Scientist: The target is a bacterial ACT domain-containing protein: MVAKQLSIFLENKSGRLTEVTEVLAKEGVNLSALCIAENADFGILRGIVSEPDKAYKALKDNHFAVNVTDVVGISCPNIPGSLSKVLRFLSDEGVFIEYMYSFANGNTANVIIRPNDMENCIRVLTEKKVDLLAASDLYKL

The starting binder is a nanobody, numbered sequentially along its chain: QVQLVESGGGLVQVGGSLRLSCVVSGSDFIVADIGWYRQAPGKRREMVADIDALGNPYYAGSVKGRFTISRDNAKKTSYLQMNNVKPEDTGVYYCRLEEGEIYWGQGTQVTVSS

Structure prediction before any mutation:
């Protein structure tokens, strides 16, 4: 239900992202989903990996600034209106989404959500019978 | 070991201003999300403001337009600027950091008097 996301500091230098992927590859850790967010000064790689604790240690050992953040994953039909319905459920209950990212998987869309209130977010999604992904399923994507 | 130390609380008059600080140690602060929560007597702890690693702020509706959250990555510090305070802002203010686990500071008391 609640999954671990890596948040990795990227300097605005060529090759930094490549180094992260090489570290993960050396440890046999798959990067299942990602997005990169940035401001004027630096970027943050947000990623779901197959083995979060192993990846965290490997990246720390390779001198990356890295954090582990709680997120929730959902699955919804890959059709118009399905995501907006879920977002409406959350907004009607006062759950604020700090950020999200998604990717299609055939007839479904997988959505990673970072809410301001994880407990309330999960309560609303559960009550509305939204398909909450198990953390282990997210790590296998 | 991650530690959060709040400061800057105290007595403030209605309509006045106060600035809270949270100094973090033992963390890769630049990649962390940090926030402020508050708890009034007999009430649940509630979110006041949050600021993500990229510096994007988020506010509870009750404080939007009056409070400003910021972060200084070099000092590993988050600030909560409280302006135009109201009696309902009275409570213990806690700094919250998420780094694998959730870490809380000890809290700093803010008391708004008329």
């Amino acid at each position: 239900m609640v999954a671990k996301q890596l948040s990795i500091f990227l300097e605005n230098k060529s090759g930094r992202l490549t180094e992260v992927t090489e570290v993960l590859a050396k440890e046999g850790v798959n990067l299942s989903a990602l997005c990169i967010a940035e401001n004027a000064d630096f970027g943050i790689l947000r990623g779901i990996v197959s083995e979060p604790d192993k990846a965290y240690k490997a990246l720390k050992d390779n001198h990356f600034a890295v954090n582990v953040t709680d997120v929730v994953g959902i699955s919804c039909p890959n059709i118009p209106g399905s995501l907006s319905k879920v977002l409406r459920f959350l907004s009607d209950e006062g759950v604020f989404i700090e950020y999200m990212y998604s990717f299609a998987n055939g007839n479904t869309a997988n959505v990673i959500i970072r809410p301001n209130d994880m407990e309330n977010c999960i309560r609303v999604l559960t009550e509305k019978k939204v398909d909450l992904l198990a953390a282990s399923d997210l790590y296998k994507l | 070991q991650v530690q959060l130390v709040e400061s800057g609380g105290g007595l403030v008059q209605v309509g006045g201003s106060l600035r809270l600080s949270c100094v973090v140690s033992g963390s890769d602060f630049i990649v962390a999300d940090i926030g402020w929560y508050r708890q009034a007597p007999g009430k649940r702890r509630e979110m006041v403001a949050d600021i993500d690693a990229l510096g994007n702020p988020y506010y509870a509706g009750s404080v939007k337009g009056r409070f400003t959250i910021s972060r200084d990555n070099a000092k590993k510090t988050s600030y909560l600027q409280m302006n135009n305070v109201k009696p309902e802002d009275t409570g213990v203010y806690y700094c919250r950091l998420e780094e694998g686990e959730i870490y809380w500071g000890q809290g700093t008391q803010v008391t708004v008097s008329s």

Where does it sit?

Colleague: Mostly on the target's strands. CDR1 lies against target Phe9 and Ala65 to Asn67, CDR2 touches Phe42, Ile44, Phe96 and Glu98, and CDR3 runs along Asn67 to Asp70. All structures and binding outcomes here are computed from models of the complex, not measured.

Scientist: What does Val31Leu do in CDR1?

Colleague: It is predicted to weaken binding. Val31 nestles against target Phe9, Ala65, Val66 and Asn67, and the leucine candidate has no reliable placement. The longer side chain may fit that space poorly.

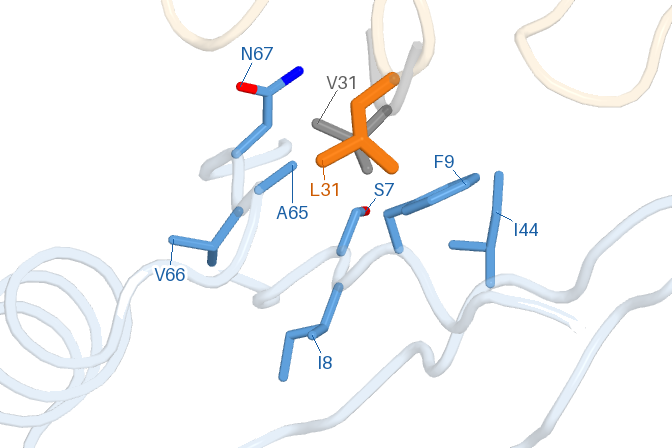
Val31Leu near target Phe9, Ala65 and Asn67, with the old side chain gray, the new one orange and target residues blue. Each close-up shows one of several predicted models, with close polar atoms joined by dashes; some don't hold up in repeat predictions, and the text doesn't count them.

Scientist: And Glu99Ser in CDR3?

Colleague: A predicted loss. Binder Glu99 rests on target Asn67, and with serine the binding mode becomes uncertain. Giving up that contact or the negative charge could be responsible.

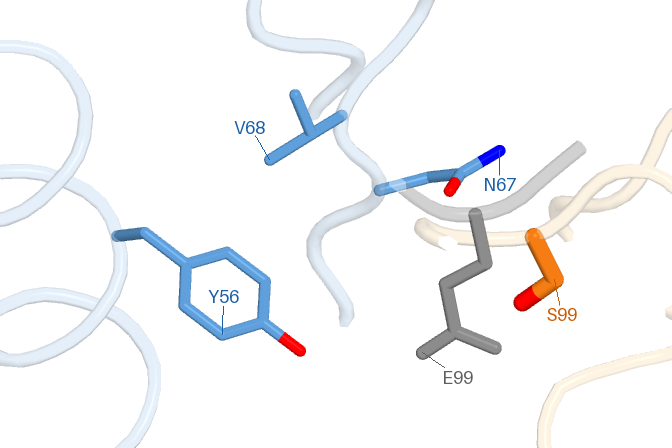
Glu99Ser near target Tyr56, Asn67 and Val68.

Scientist: How does Asp52Glu fare in CDR2?

Colleague: It is predicted to improve binding. Asp52 only grazes target Arg46, whereas glutamate, one methylene longer, forms a salt bridge with it, so reach probably matters. Binder Val31 also gains a backbone hydrogen bond to target Asn67, though packing on target Ile44 and Asp70 diminishes. This becomes the current lead.

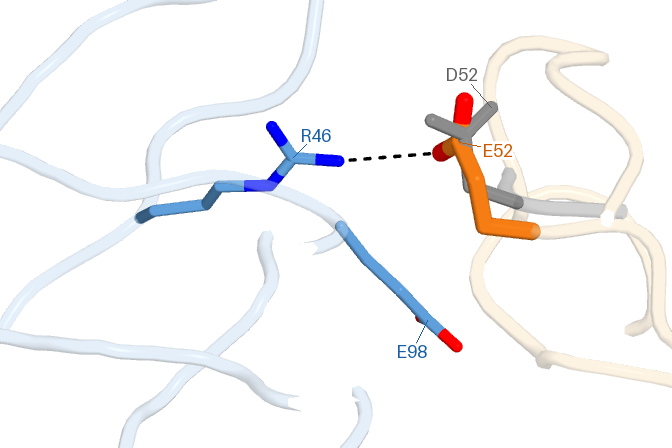
Asp52Glu with target Arg46 and Glu98.

Scientist: What about Asp28Trp in CDR1?

Colleague: That mutation is predicted to destabilize the complex. Asp28 makes a salt bridge with target Lys60 and a hydrogen bond to the Val66 backbone. Tryptophan loses both, keeping contact with Ala65 and adding Phe64, while binder Val31 leaves target Ile8. The added packing apparently cannot replace the polar contacts.

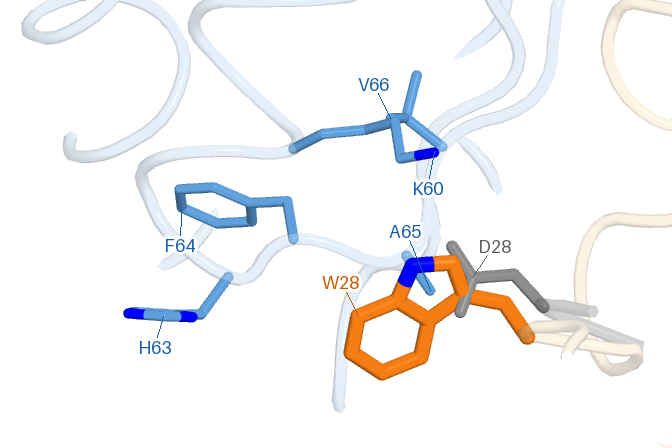
Asp28Trp near target Lys60, Phe64, Ala65 and Val66.

Scientist: Suppose we take Leu54Trp + Tyr58Arg + Gly100Leu?

Colleague: A large predicted loss, with no dependable model of the complex. In CDR2, Leu54 normally lies against target Ala37, Glu38, Phe42 and Ile44, and Tyr58 against Phe96 and Glu98. In CDR3, Gly100 hydrogen-bonds through its backbone to target Asn67 and Val68. Added bulk or charge could disturb any of these sites, so no single mutation can be blamed.

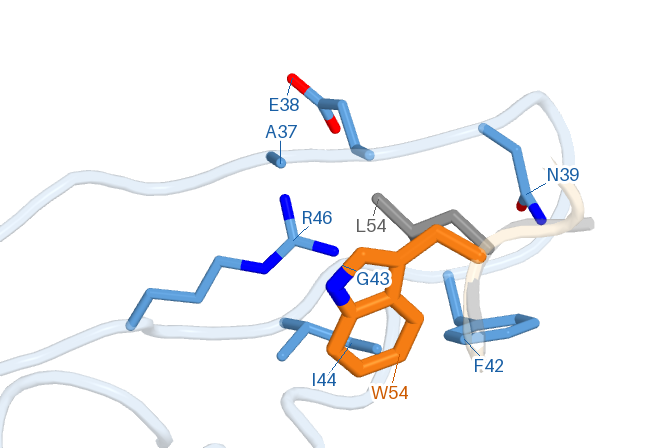
Leu54Trp near target Ala37, Phe42 and Ile44, with the variant laid onto the earlier design's pose.

Scientist: And Ala53Phe in CDR2?

Colleague: It is predicted to impair binding severely. Ala53 just brushes target Phe42 and Ile44, and the phenylalanine candidate finds no convincing pose. Light contact need not mean there is room for a ring.

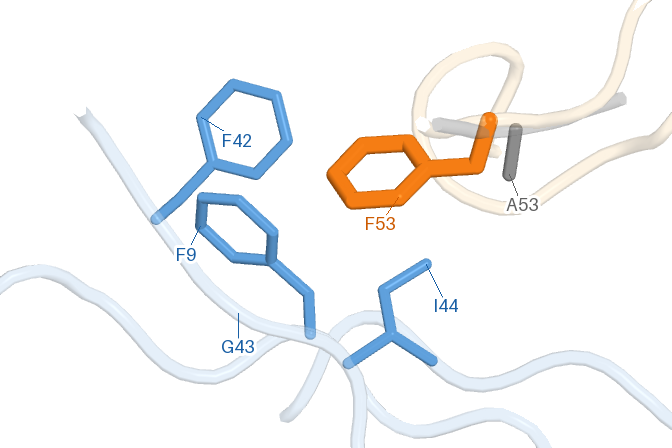
Ala53Phe near target Phe9, Phe42 and Ile44.

Scientist: What happens with Asp33Thr in CDR1?

Colleague: It is predicted to be neutral. Asp33 pairs with target Arg114 but also sits near the like-charged target Glu98. Threonine merely skims Asn67 and Arg114, so losing an attraction and a repulsion may cancel out. Binder Tyr58 also shifts from target Glu98 to Asn116. Asp33 stays.

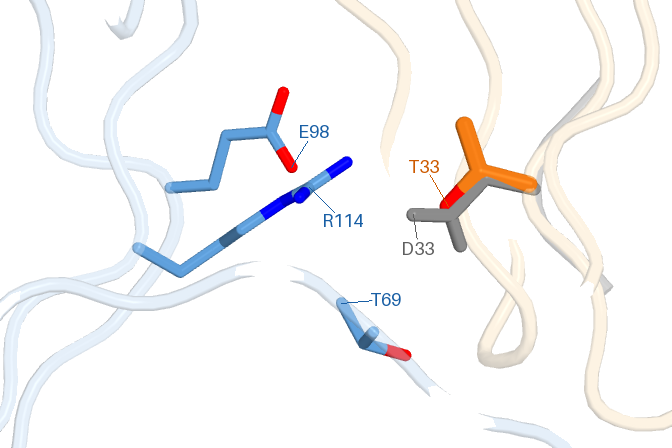
Asp33Thr with target Thr69, Glu98 and Arg114.

Scientist: How about Asp28Met + Ile30Ala + Leu54Ser?

Colleague: The set is predicted to be strongly deleterious, and its placement is unresolved. It removes the charge that pairs with target Lys60, trims the CDR1 side chain covering target Phe9 and Phe42, and puts a small polar residue against target Phe42 and Ile44. Each could hurt, but their effects cannot be separated.

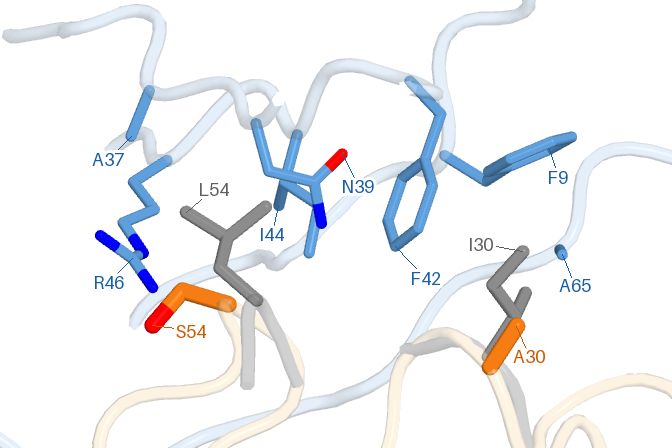
Leu54Ser and Ile30Ala near target Phe9, Phe42 and Ile44, with the variant laid onto the earlier design's pose.

Scientist: What does Val31Ser give?

Colleague: A large predicted loss. In the current lead, Val31 contacts target Ile8, Phe9 and Ala65 to Asn67; with serine, no trustworthy pose emerges. Together with the leucine result, this suggests the site needs both valine's hydrophobicity and its compact shape.

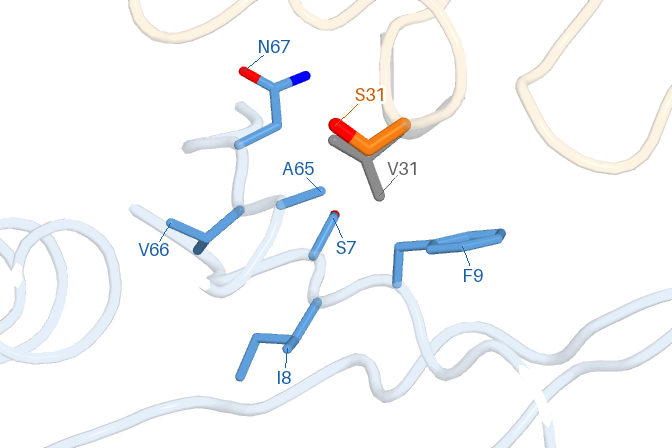
Val31Ser near target Ile8, Phe9, Val66 and Asn67.

Scientist: And Tyr58Ile?

Colleague: Predicted binding is essentially unchanged. Isoleucine gives up tyrosine's hydrogen bond to the target Glu98 backbone, but still packs on Phe96 and Glu98 and adds Asn116. A hydrophobic side chain seems sufficient here, even without a ring. The current lead keeps Tyr58.

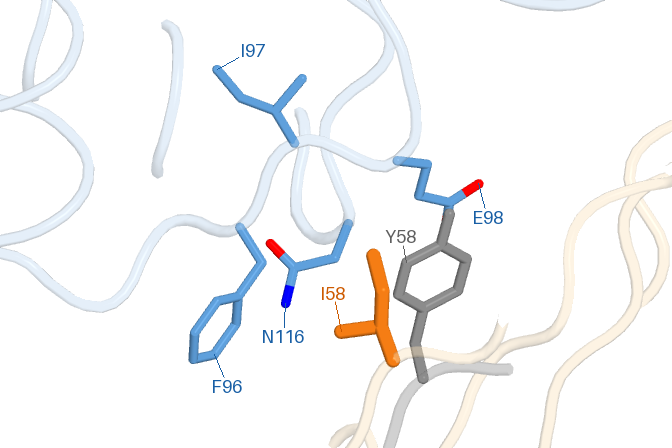
Tyr58Ile with target Phe96, Glu98 and Asn116.

Scientist: What about Asp33Arg?

Colleague: It is predicted to strengthen binding greatly. The charge relationships reverse: arginine forms a salt bridge with target Glu98 and now has Arg114 as a like-charged neighbor. The repulsion between binder Asp50 and target Glu98 also disappears, although contacts with target Ile8 and the Val66 backbone are lost. Since threonine makes no difference, the benefit probably comes from supplying a positive partner for target Glu98, beyond simply removing an acid. Arg33 joins Glu52 in the current lead.

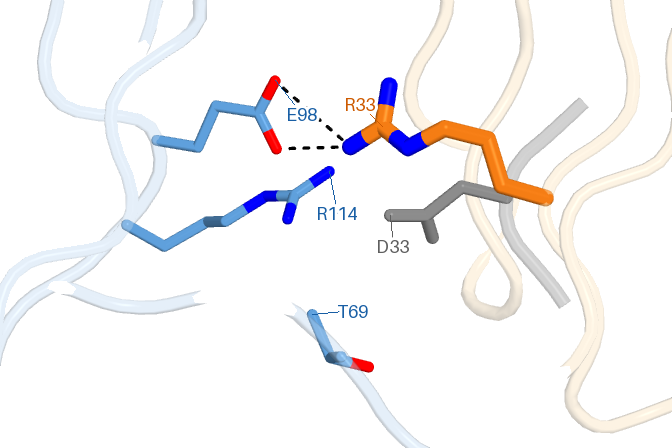
Asp33Arg with target Thr69, Glu98 and Arg114.

Scientist: How does Asp28Tyr + Ala53Thr + Gly100Phe do?

Colleague: It is predicted to destabilize the complex greatly, leaving no credible pose. Tyrosine cannot keep the salt bridge to target Lys60, threonine adds bulk beside target Phe42 and Ile44, and phenylalanine replaces a flexible glycine whose backbone bonds to target Asn67. The individual contributions are unknown.

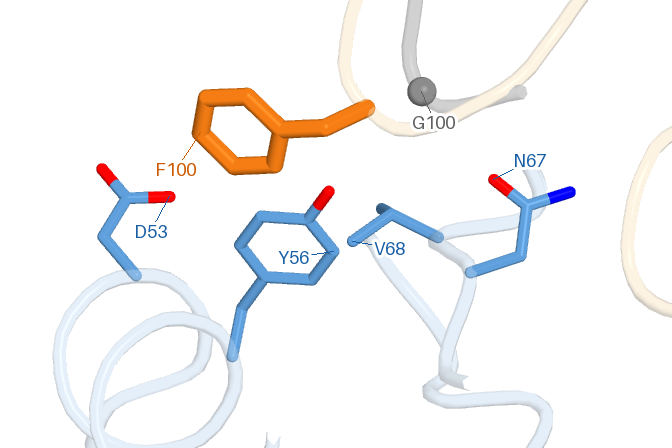
Gly100Phe near target Tyr56, Asn67 and Val68.

Scientist: And Glu99Asp?

Colleague: A neutral prediction. In the current lead, Glu99 forms a salt bridge with target Lys60. The shorter aspartate instead hydrogen-bonds to target Tyr56 and the Val68 backbone, and rests on Asn67. Elsewhere, hydrogen bonds to target Val66 and Asp70 appear while those to Asn67 go, plausibly an even trade. Given the serine result, the acid may matter more than its length. Glu99 is retained.

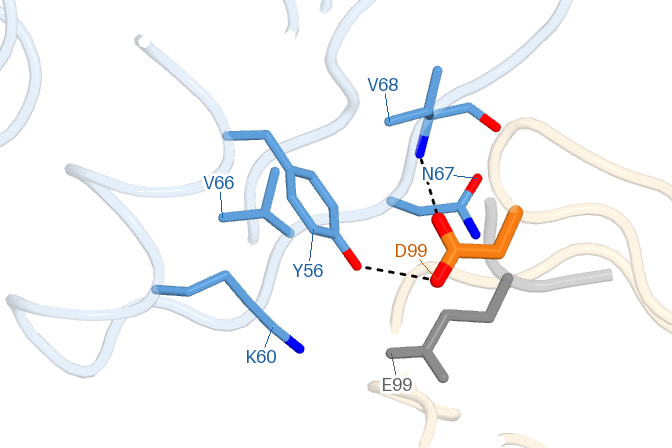
Glu99Asp near target Tyr56, Lys60, Asn67 and Val68.

Scientist: What does Ala53Val do?

Colleague: It is predicted to weaken binding. Valine packs against target Ile44, which alanine hardly reaches, and binder Tyr58 gains contact with target Asn116. Those contacts don't explain the loss, but as with phenylalanine, CDR2 may accommodate a larger residue poorly here.

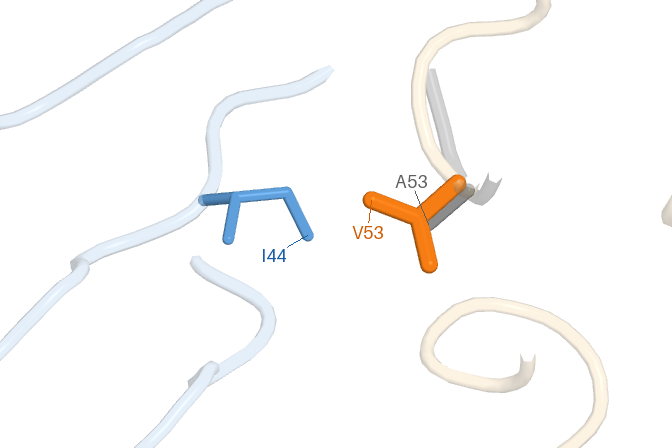
Ala53Val beside target Ile44.

Scientist: And Asp50Gln + Gly55Ala + Asn56Leu in CDR2?

Colleague: A large predicted gain. None of the three original residues holds a steady contact in the current lead. Gln50 now hydrogen-bonds to target Glu98 and the Asn116 backbone, and Ala55 lightly touches target Arg46, Glu98 and Tyr99. Leu56 packs on target Phe96 and Glu98 and makes a backbone-to-backbone hydrogen bond with the latter. Binder Arg33 also reaches the target Pro115 backbone.

There are costs: binder Glu52 moves close to the like-charged target Glu98, and backbone hydrogen bonds from binder Leu54 to target Asn39 and binder Glu98 to target Asn67 are lost. A neutral hydrogen-bond donor beside an acid and a leucine beside an aromatic ring both make chemical sense, but the credit belongs to the set, which is carried forward.

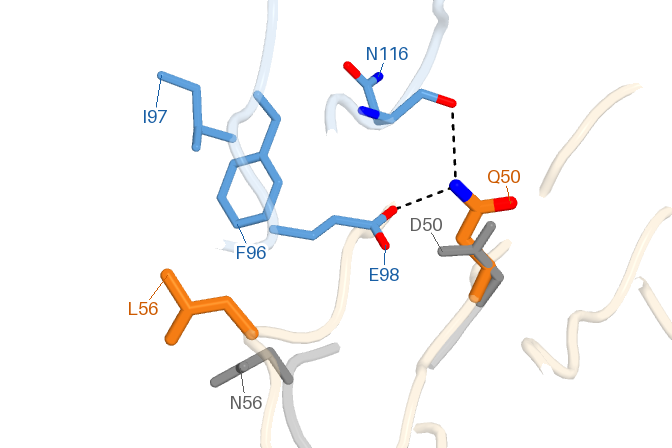
Asn56Leu and Asp50Gln near target Phe96, Glu98 and Asn116, with the old binder laid onto the new pose.

Scientist: Which design is best overall?

Colleague: That one, carrying Asp33Arg + Asp50Gln + Asp52Glu + Gly55Ala + Asn56Leu. It has a confidently modeled interface and a large predicted gain over the start. Its sequence is: QVQLVESGGGLVQVGGSLRLSCVVSGSDFIVARIGWYRQAPGKRREMVAQIEALALPYYAGSVKGRFTISRDNAKKTSYLQMNNVKPEDTGVYYCRLEEGEIYWGQGTQVTVSS

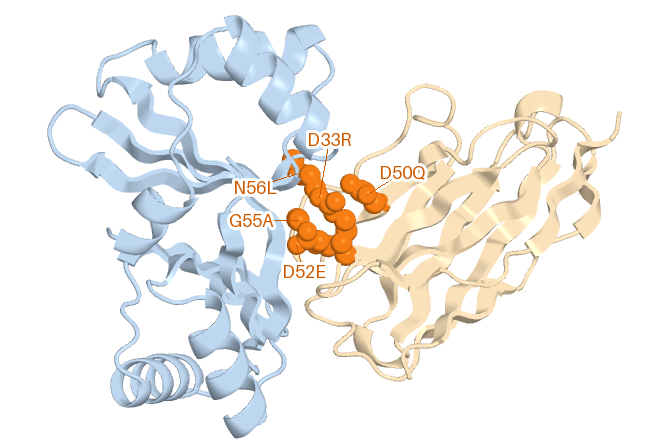
The final complex, with the target pale blue, the binder pale orange and side chains that differ from the start as orange spheres.

Scientist: So what does this target want from a binder?

Colleague: The predictions favor building around target Glu98, with a positive side chain at binder position 33 and, as a group, Gln50, Ala55 and Leu56 nearby. They prefer glutamate to aspartate at binder position 52, although its partner shifts from target Arg46 to Arg114 in the final model.

They also favor hydrophobic side chains of the right size: binder Val31 against target Phe9 and Ala65 to Asn67, and tyrosine or isoleucine at 58 against target Phe96. Binder Ile30 and Leu54 cover target Phe42, and Gly100 bonds to target Asn67, but these change only in combinations, so the case for keeping them is less direct. Acids are favored at binder positions 28, opposite target Lys60, and 99.

The predictions argue against enlarging binder Ala53, lengthening or shrinking Val31, and trading the Lys60 salt bridge at position 28 for aromatic bulk.